# Editing a minibinder against bleomycin resistance protein

The target is a bacterial bleomycin resistance protein.

Target sequence: MSLRGSVHHIDLSVRDPRASLRFYETVLGFMGYVRVKPNDDPTVPAPPPGPGDTAYEFNIPAPLGGYHVSIGLVKARPGAPAHDRFNPGLHHLAFRATSREDVDGLHALLLRIGATILDAPAEYPQYSAGYYAVFFADPDGLKLEYVFKP

Starting minibinder: RKLTEEELRKFMEKEFKSKDDAKVREAFVKFIKENGAGDFSDKELDLFFNFLYYLFRNDKDDPGFGFMIRFIVEQ

This is the structural model for those sequences.
């Protein structure tokens, strides 16, 4: 069931799709995303993605082979700089967690894979009561958040 | 020696039904240290425990439960 106006998908431009794949397989996999199989014939090699091509895709599965939301990793142009959230555009992206333990669980995975942690899990009562979140960065410096808001 | 998903699941089915959080945590940490291939810090083990214990008791069908089990054994 889709809510009218809800986010259907977000594509992220990434400088190094293989490095981003390693990161997002852990992060999105933990959150319940499943990586989309790139083609139906494993005997036919896929060409490497060029700038603007979707290299990898992850979705939250839904019944009957659909999905609720998708995240795509798109190859950035050669020489593209790291993400700078203080330029106009996407400042950060927050994913919903279901409990404080969920936020702490992702924190443990981030520590293990050596991800950049911007702010370790903490309460933010100035946002709302019980707001609990971890802030971290992807390989391109994109700020990410995993938040439990009761 | 490499801990398997089956071994970790069997351990949890045996031990995680207890409501004595402190004893179950201690048993979990000991089990992973004695059987795991990974060199996990005490902080990592505490966070793994909190997550797995919470979901074991509340929603073992959450996809994060299986994912964490696989993550731990694959380290």
């Amino acid at each position: 069931m889709s809510l009218r106006g809800s986010v259907h998908h977000i594509d992220l431009s990434v400088r190094d799709p293989r490095a981003s794949l390693r990161f997002y397989e852990t992060v999105l996999g933990f959150m319940g995303y499943v990586r989309v199989k790139p083609n139906d014939d494993p005997t036919v090699p896929a060409p490497p993605p060029g700038p603007g091509d979707t290299a990898y895709e992850f979705n939250i599965p839904a019944p009957l082979g659909g999905y609720h939301v998708s995240i795509g990793l798109v190859k950035a142009r050669p020489g593209a700089p790291a993400h700078d959230r203080f330029n106009p555009g996407l400042h950060h992206l927050a994913f919903r967690a279901t409990s404080r333990e969920d936020v702490d669980g992702l924190h443990a995975l981030l520590l293990r894979i050596g991800a950049t942690i911007l702010d370790a899990p903490a309460e933010y009562p100035q946002y709302s009561a019980g707001y609990y979140a971890v802030f971290f960065a992807d390989p391109d410096g994109l700020k990410l958040e995993y938040v439990f808001k009761p | 020696r490499k801990l398997t998903e089956e071994e970790l699941r069997k351990f949890m089915e045996k031990e995680f039904k207890s409501k004595d959080d402190a004893k179950v945590r201690e048993a979990f940490v000991k089990f992973i240290k004695e059987n795991g291939a990974g060199d996990f810090s005490d902080k990592e083990l505490d966070l793994f425990f909190n997550f797995l214990y919470y979901l074991f008791r509340n929603d073992k069908d959450d996809p994060g439960f299986g994912f964490m089990i696989r993550f731990i054994v694959e380290q």

Every structure and every change in binding described here comes from prediction, not from measurement.

## F71Q/Q75A

F71Q/Q75A is predicted to diminish binding relative to the starting design, which serves as the parent. Phe71, in the binder's fourth helix, rests against the target's Thr26, Leu109, Arg112 and Ile113, whereas Gln71 reaches only Leu109. At the binder's C-terminus, Gln75 hydrogen-bonds to target Arg112, which Ala75 merely grazes. The lost nonpolar packing and the lost hydrogen bond could both matter, and the pair cannot tell us their shares.

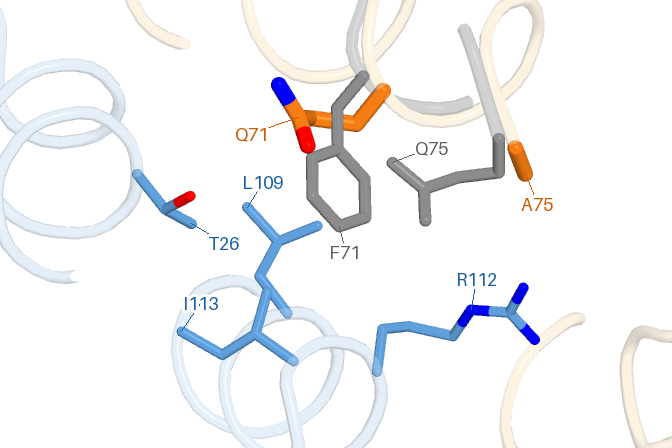
F71Q/Q75A near target Thr26, Leu109, Arg112 and Ile113, with old side chains in gray, new ones in orange and target residues in blue. Throughout, dashed lines are the polar contacts of just the one model drawn; the description keeps to bonds found in a majority of the models.

## G64L

The G64L design is expected to be a weaker binder than the parent. Gly64, in a binder loop, only brushes target Phe30. Leucine packs against that ring, and binder Met68 joins it. However, the binder's Leu47, Phe48 and Phe51 lose touch with the target's Asp104, Ala108 and Asp102, respectively. Extra bulk in the loop seems to gain local contact at the cost of unseating the third helix.

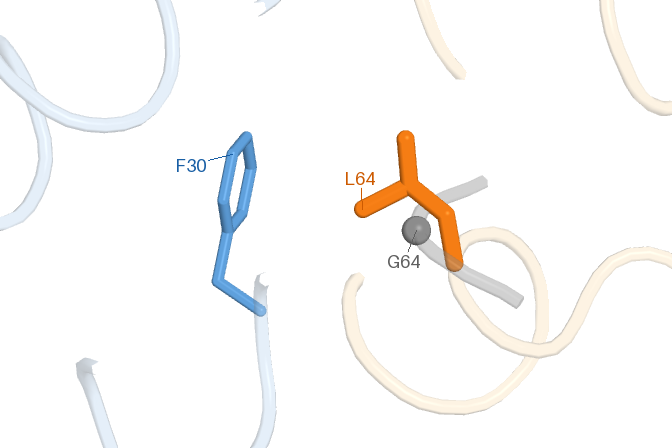
G64L beside target Phe30.

## L47Y/Y54K

Predicted binding falls with L47Y/Y54K, both in the binder's third helix. Tyr47 retains leucine's contacts with target Asp104 and Ala108 and adds Gly105. Lys54 finds no lasting partner, although the tyrosine it replaces lies against target Ser99 and Glu101. Binder Phe48 and Phe51 also lose contacts, while Pro63 and Met68 gain some. Crowding at 47 or the missing ring at 54 could be responsible.

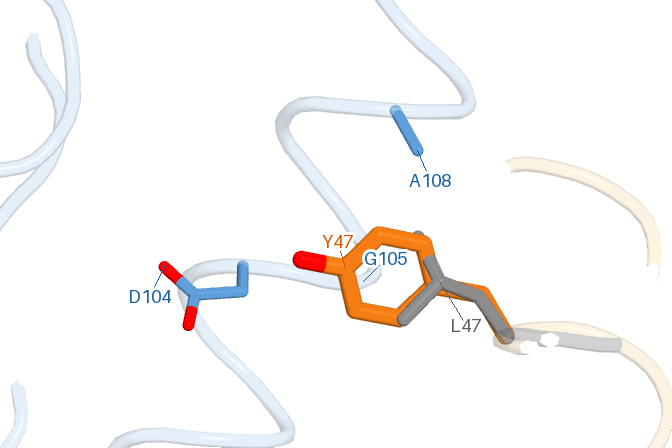
L47Y near target Asp104, Gly105 and Ala108, with the old binder laid onto the new pose.

## Y54H

Y54H is predicted to boost binding. Histidine sits against target Ser99 and Glu101, just as tyrosine does, so the contacts alone do not explain the gain. A smaller, more polar ring that can donate hydrogen bonds may be better matched to a hydroxyl and a carboxylate. This design becomes the parent.

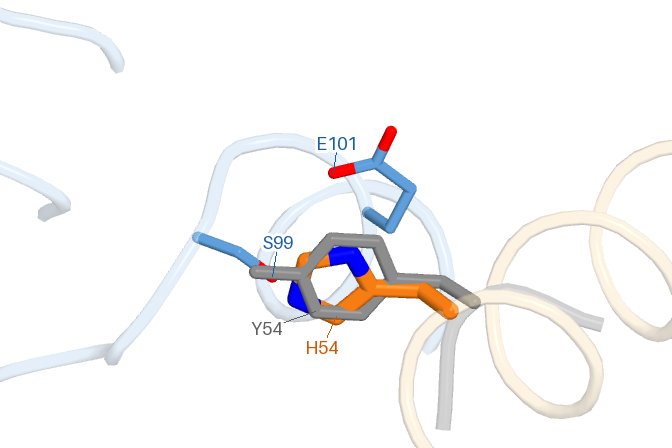
Y54H beside target Ser99 and Glu101.

## F40Q

With F40Q, the design is expected to be a weaker binder. Both the old and new side chains at this binder loop position lie against target Arg112. Neighboring binder Asp39 trades its backbone hydrogen bond to that arginine for a salt bridge, and binder Gln75 gains packing against it. An aromatic face is generally a good partner for arginine, and the rearranged contacts apparently do not make up for losing it.

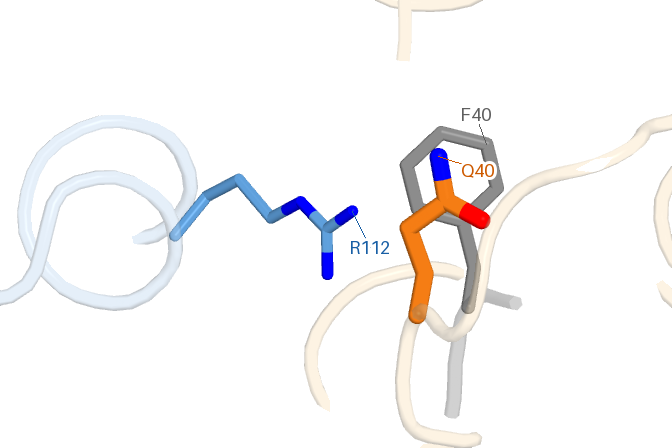
F40Q next to target Arg112.

## F67Y

Adding a hydroxyl through F67Y is predicted to diminish binding. Phe67, in the binder's fourth helix, covers the target's Thr26, Gly29, Phe30 and Leu109, and tyrosine touches the same residues. With contacts unchanged, the cause is uncertain. This largely nonpolar patch may offer little room for the hydroxyl, or little compensation for the water it must shed.

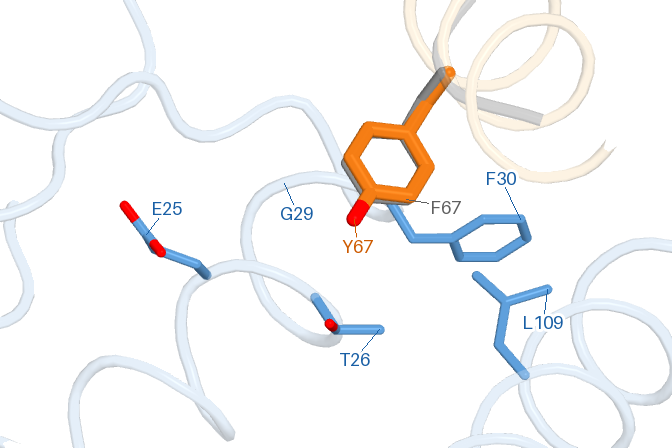
F67Y among target Glu25, Thr26, Gly29, Phe30 and Leu109.

## D39K/F51M

The D39K/F51M design is expected to be a much weaker binder. Lys39 preserves the backbone hydrogen bond to target Arg112, but brings a positive charge near it. Phe51 contacts target Phe30, Asp102 and Gly105, while Met51 keeps Phe30 and Gly105 and exchanges Asp102 for Glu101. Such modest shifts hardly account for the large drop. Charge repulsion and the loss of a rigid ring are both plausible causes.

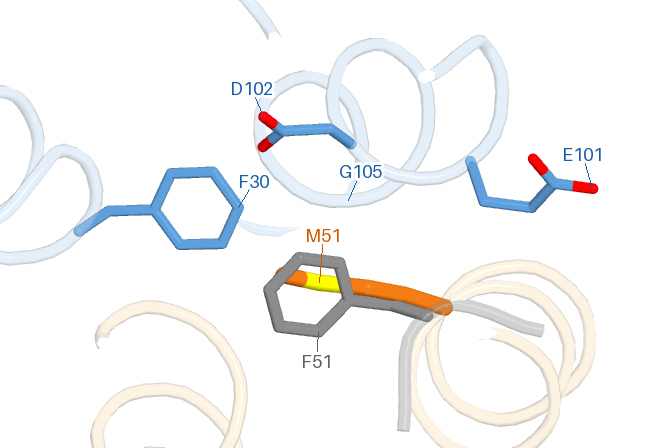
F51M with target Phe30, Glu101, Asp102 and Gly105.

## F40W/F67L

F40W/F67L is predicted to diminish binding sharply. The binder can no longer be placed reliably on the target, so its new contacts are unknown. Tryptophan enlarges the ring that lies on target Arg112, while leucine removes the ring covering target Thr26, Gly29, Phe30 and Leu109. Either change of shape could spoil the fit.

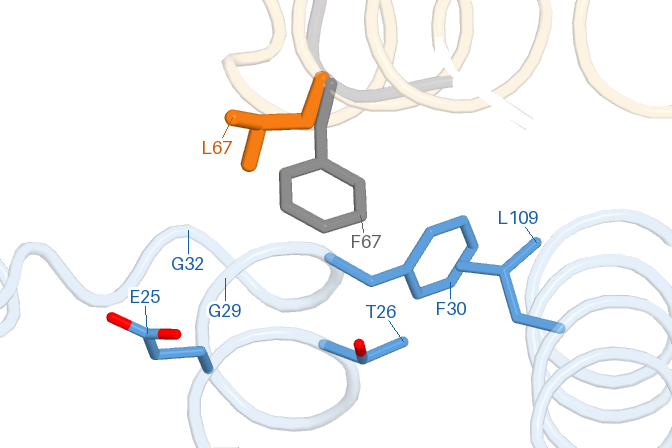
F67L near target Thr26, Gly29, Phe30 and Leu109, with the variant laid onto the parent's pose.

## F67T

On its own, F67T is expected to make a far weaker binder, again with no dependable pose. Threonine is short, polar and branched close to the backbone, so it probably cannot span the target surface from Thr26 to Leu109 as phenylalanine does. Here the loss can be traced to binder position 67 alone.

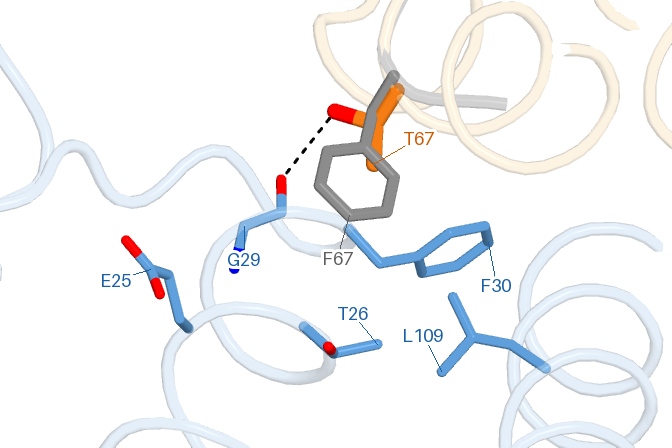
F67T at the target patch of Glu25, Thr26, Gly29, Phe30 and Leu109.

## P63Y

A steep fall in predicted binding follows P63Y. Proline and tyrosine in this binder loop both touch target Gly32, and binder Gln75 even gains packing on target Arg112, so the contacts leave the result unexplained. Proline restricts backbone motion and may hold the loop in a shape that positions the following helix.

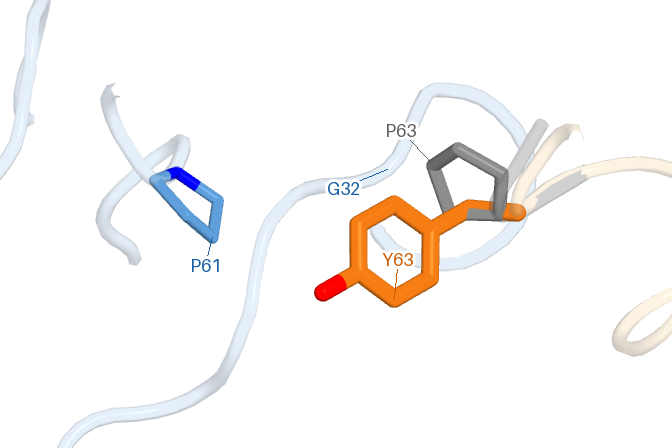
P63Y near target Gly32 and Pro61.

## F51S/F67V

F51S/F67V is predicted to diminish binding greatly, and no trustworthy complex emerges. In the parent, both binder phenylalanines lie against target Phe30, with Phe51 also covering target Gly105 and Phe67 target Gly29. Glycines leave flat, open spots on a helix where a ring can settle. Serine and valine are probably too small to cover them, though their effects cannot be separated here.

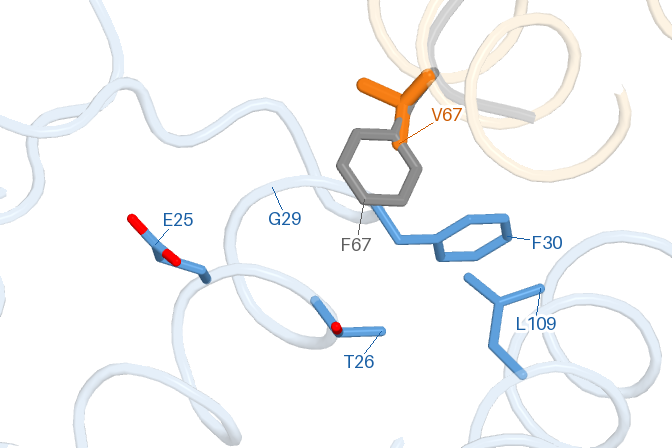
F67V near target Thr26, Gly29, Phe30 and Leu109, with the variant laid onto the parent's pose.

## F67M

The F67M design is also expected to be a much weaker binder, and its placement is uncertain. Methionine is nonpolar and fairly large, but it is a flexible chain without a flat face. The result suggests that hydrophobicity is not enough at target Gly29 and Phe30, and that the shape of the binder's ring matters.

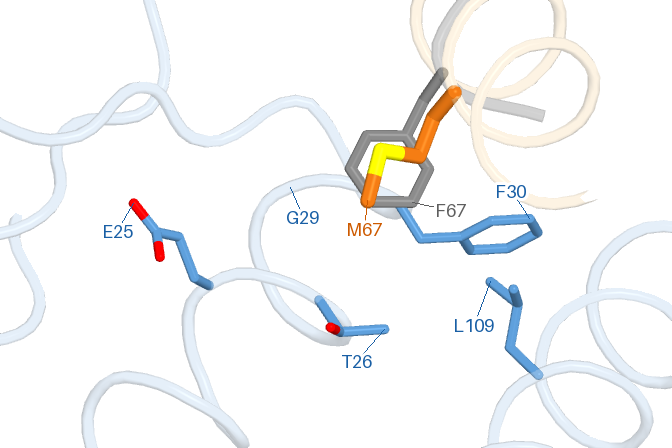
F67M facing target Glu25, Thr26, Gly29, Phe30 and Leu109.

## F51W

Enlarging the ring with F51W is predicted to diminish binding. Trp51 stays on target Phe30 and Asp102, forming a hydrogen bond to the latter, but leaves Gly105. The binder's Pro63 and Met68 gain contacts, while its Asp39, Leu47 and Phe67 lose their links to target Arg112, Asp104 and Leu109, respectively. The larger ring appears to shift the whole binder, costing more than the new bond returns.

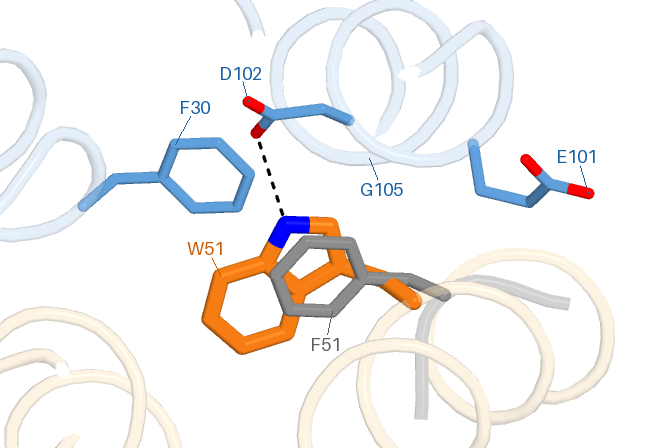
F51W among target Phe30, Glu101, Asp102 and Gly105.

## K43E/D62R

K43E/D62R is expected to give a stronger binder. In the current parent, Lys43 in the binder's third helix has no persistent target contact, whereas Glu43 packs against target Leu111. Loop position 62 makes no lasting contact as either aspartate or arginine.

Binder His54 now hydrogen-bonds to target Glu101 and leaves Ser99. Binder Phe51 moves from target Asp102 to Glu101, and binder Leu47 loses target Asp104. The helix may be settling more favorably, or the relocated charges may act at a distance, but neither edit can be credited alone. Both are carried into the new parent.

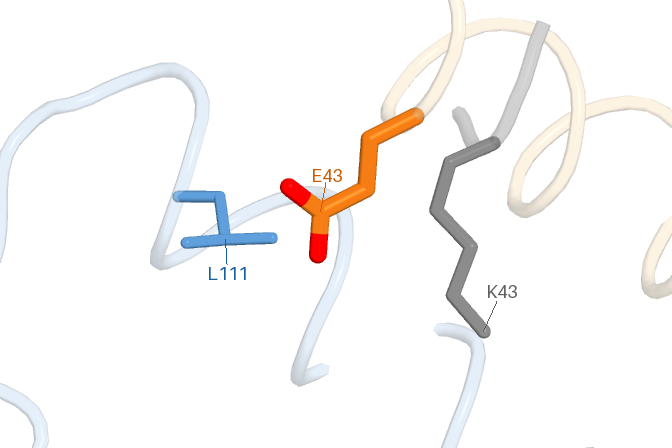
K43E beside target Leu111.

## F51V/P63L

Binding is predicted to drop substantially with F51V/P63L. Phe51 in this parent touches target Phe30, Glu101 and Gly105. The shorter valine touches Asp104 and Gly105 and no longer reaches Phe30. Pro63 now rests on target Thr98, whereas Leu63 only skims target Gly32. Losing the aromatic contact and loosening the loop could each contribute.

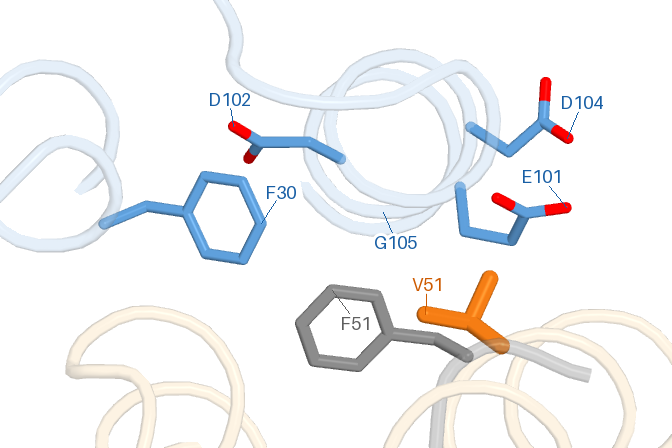
F51V with target Phe30, Glu101, Asp102, Asp104 and Gly105.

## F67W

With F67W, a far weaker binder is expected, and no reliable pose is found. Tryptophan supplies a flat aromatic face, but its fused rings may be too broad for the space phenylalanine occupies between target Thr26, Gly29 and Phe30. Together with the other edits at binder position 67, this points to tight limits on both size and shape.

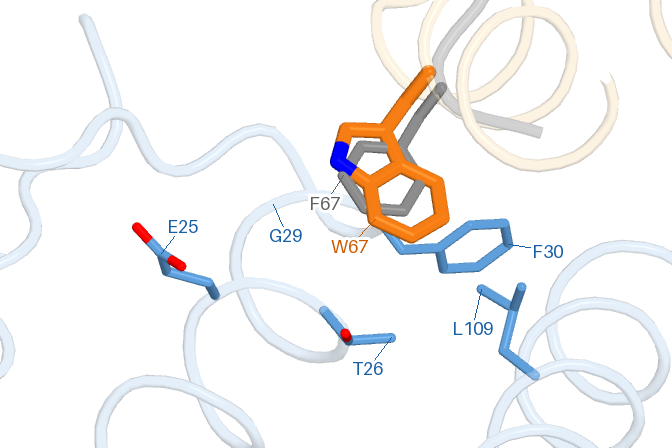
F67W near target Glu25, Thr26, Gly29, Phe30 and Leu109.

## L47G

L47G is predicted to boost binding greatly. Leu47 packs against target Ala108, while glycine makes only glancing contact with target Asp104, Gly105 and Ala108. The gains come elsewhere. Binder Glu44 adds packing on target Leu111 and a hydrogen bond to the backbone of target Arg112, and binder Asn50 reaches target Glu101. Binder Phe51 and Phe67 give up target Glu101 and Leu109, respectively.

Glycine usually destabilizes a helix, but here removing the side chain may let the two proteins' helices approach more closely. That reading also fits the lower predicted binding of the design containing the bulkier Tyr47. The L47G design becomes the parent.

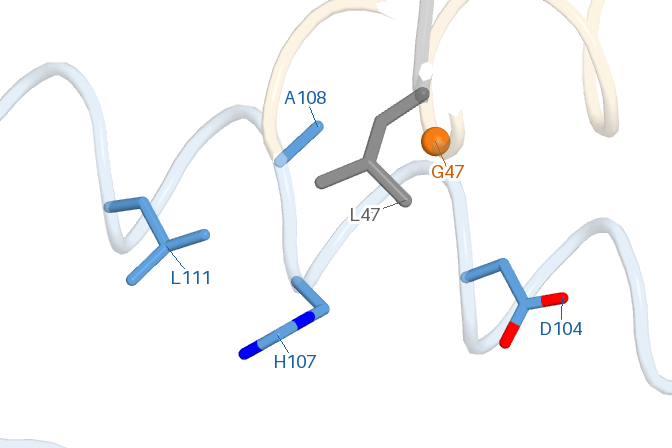
L47G opposite target Asp104, His107, Ala108 and Leu111.

## E44F

The E44F design is expected to be a much weaker binder and has no well-defined pose. In the parent, binder Glu44 packs against target Leu111 and Arg112, forms a salt bridge with the arginine and hydrogen-bonds to its backbone. A phenylalanine side chain can supply neither polar interaction, and its bulk may also obstruct the helices' approach.

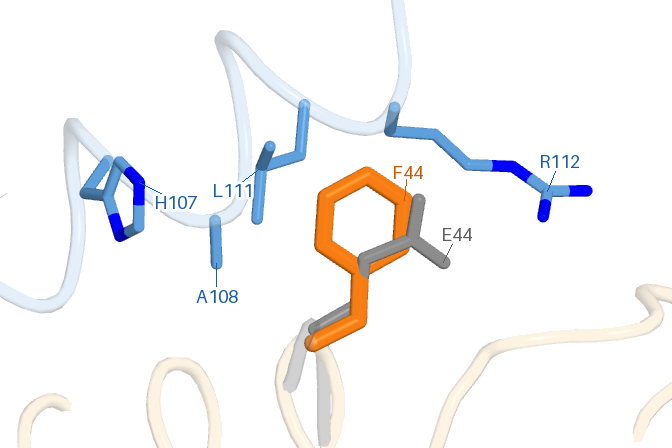
E44F near target His107, Ala108, Leu111 and Arg112, with the variant laid onto the parent's pose.

## The final design

The best design carries K43E/L47G/Y54H/D62R. It is expected to be a much stronger binder than the starting design, and its interface is predicted with confidence.

Final sequence: RKLTEEELRKFMEKEFKSKDDAKVREAFVKFIKENGAGDFSDEELDGFFNFLYHLFRNDKDRPGFGFMIRFIVEQ

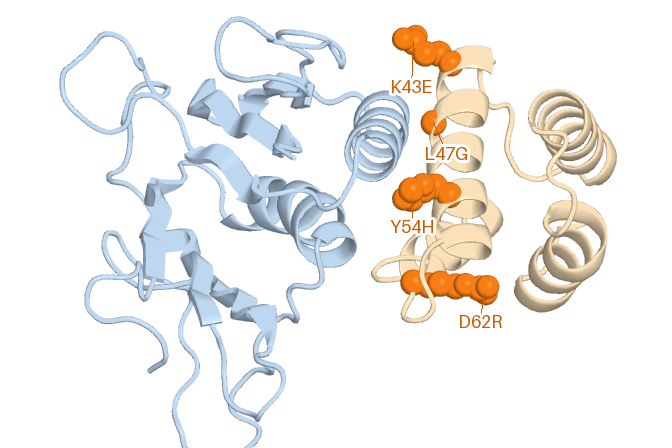
The final complex, with the target in pale blue, the binder in pale orange and the side chains that differ from the start as orange spheres.

## What this target wants from a binder

The predictions favor phenylalanine at binder positions 51 and 67, lying over target Gly105 and Gly29 and meeting at target Phe30. Every design replacing either ring loses predicted binding, though several also carry another edit. Binder Met68 and Phe71 extend this nonpolar surface over target Leu109 and Ile113, and binder Phe48 covers target Ala108.

Around target Arg112, the models favor the binder's acidic Glu44 and aromatic Phe40, accompanied by hydrogen bonds from Asp39 and Gln75. Along the third helix, they favor glycine at 47, apparently for close approach, and the small polar ring of histidine at 54, which hydrogen-bonds to target Glu101. Binder Glu43, against target His107 and Leu111, is supported only in combination with Arg62.

The predictions argue against bulk at binder positions 47 and 64, replacing Pro63, removing the charge at 44, and exchanging Phe51 or Phe67 for larger rings or nonaromatic side chains. They favor side chains that let the whole interface settle, even when a bigger one would add a contact of its own.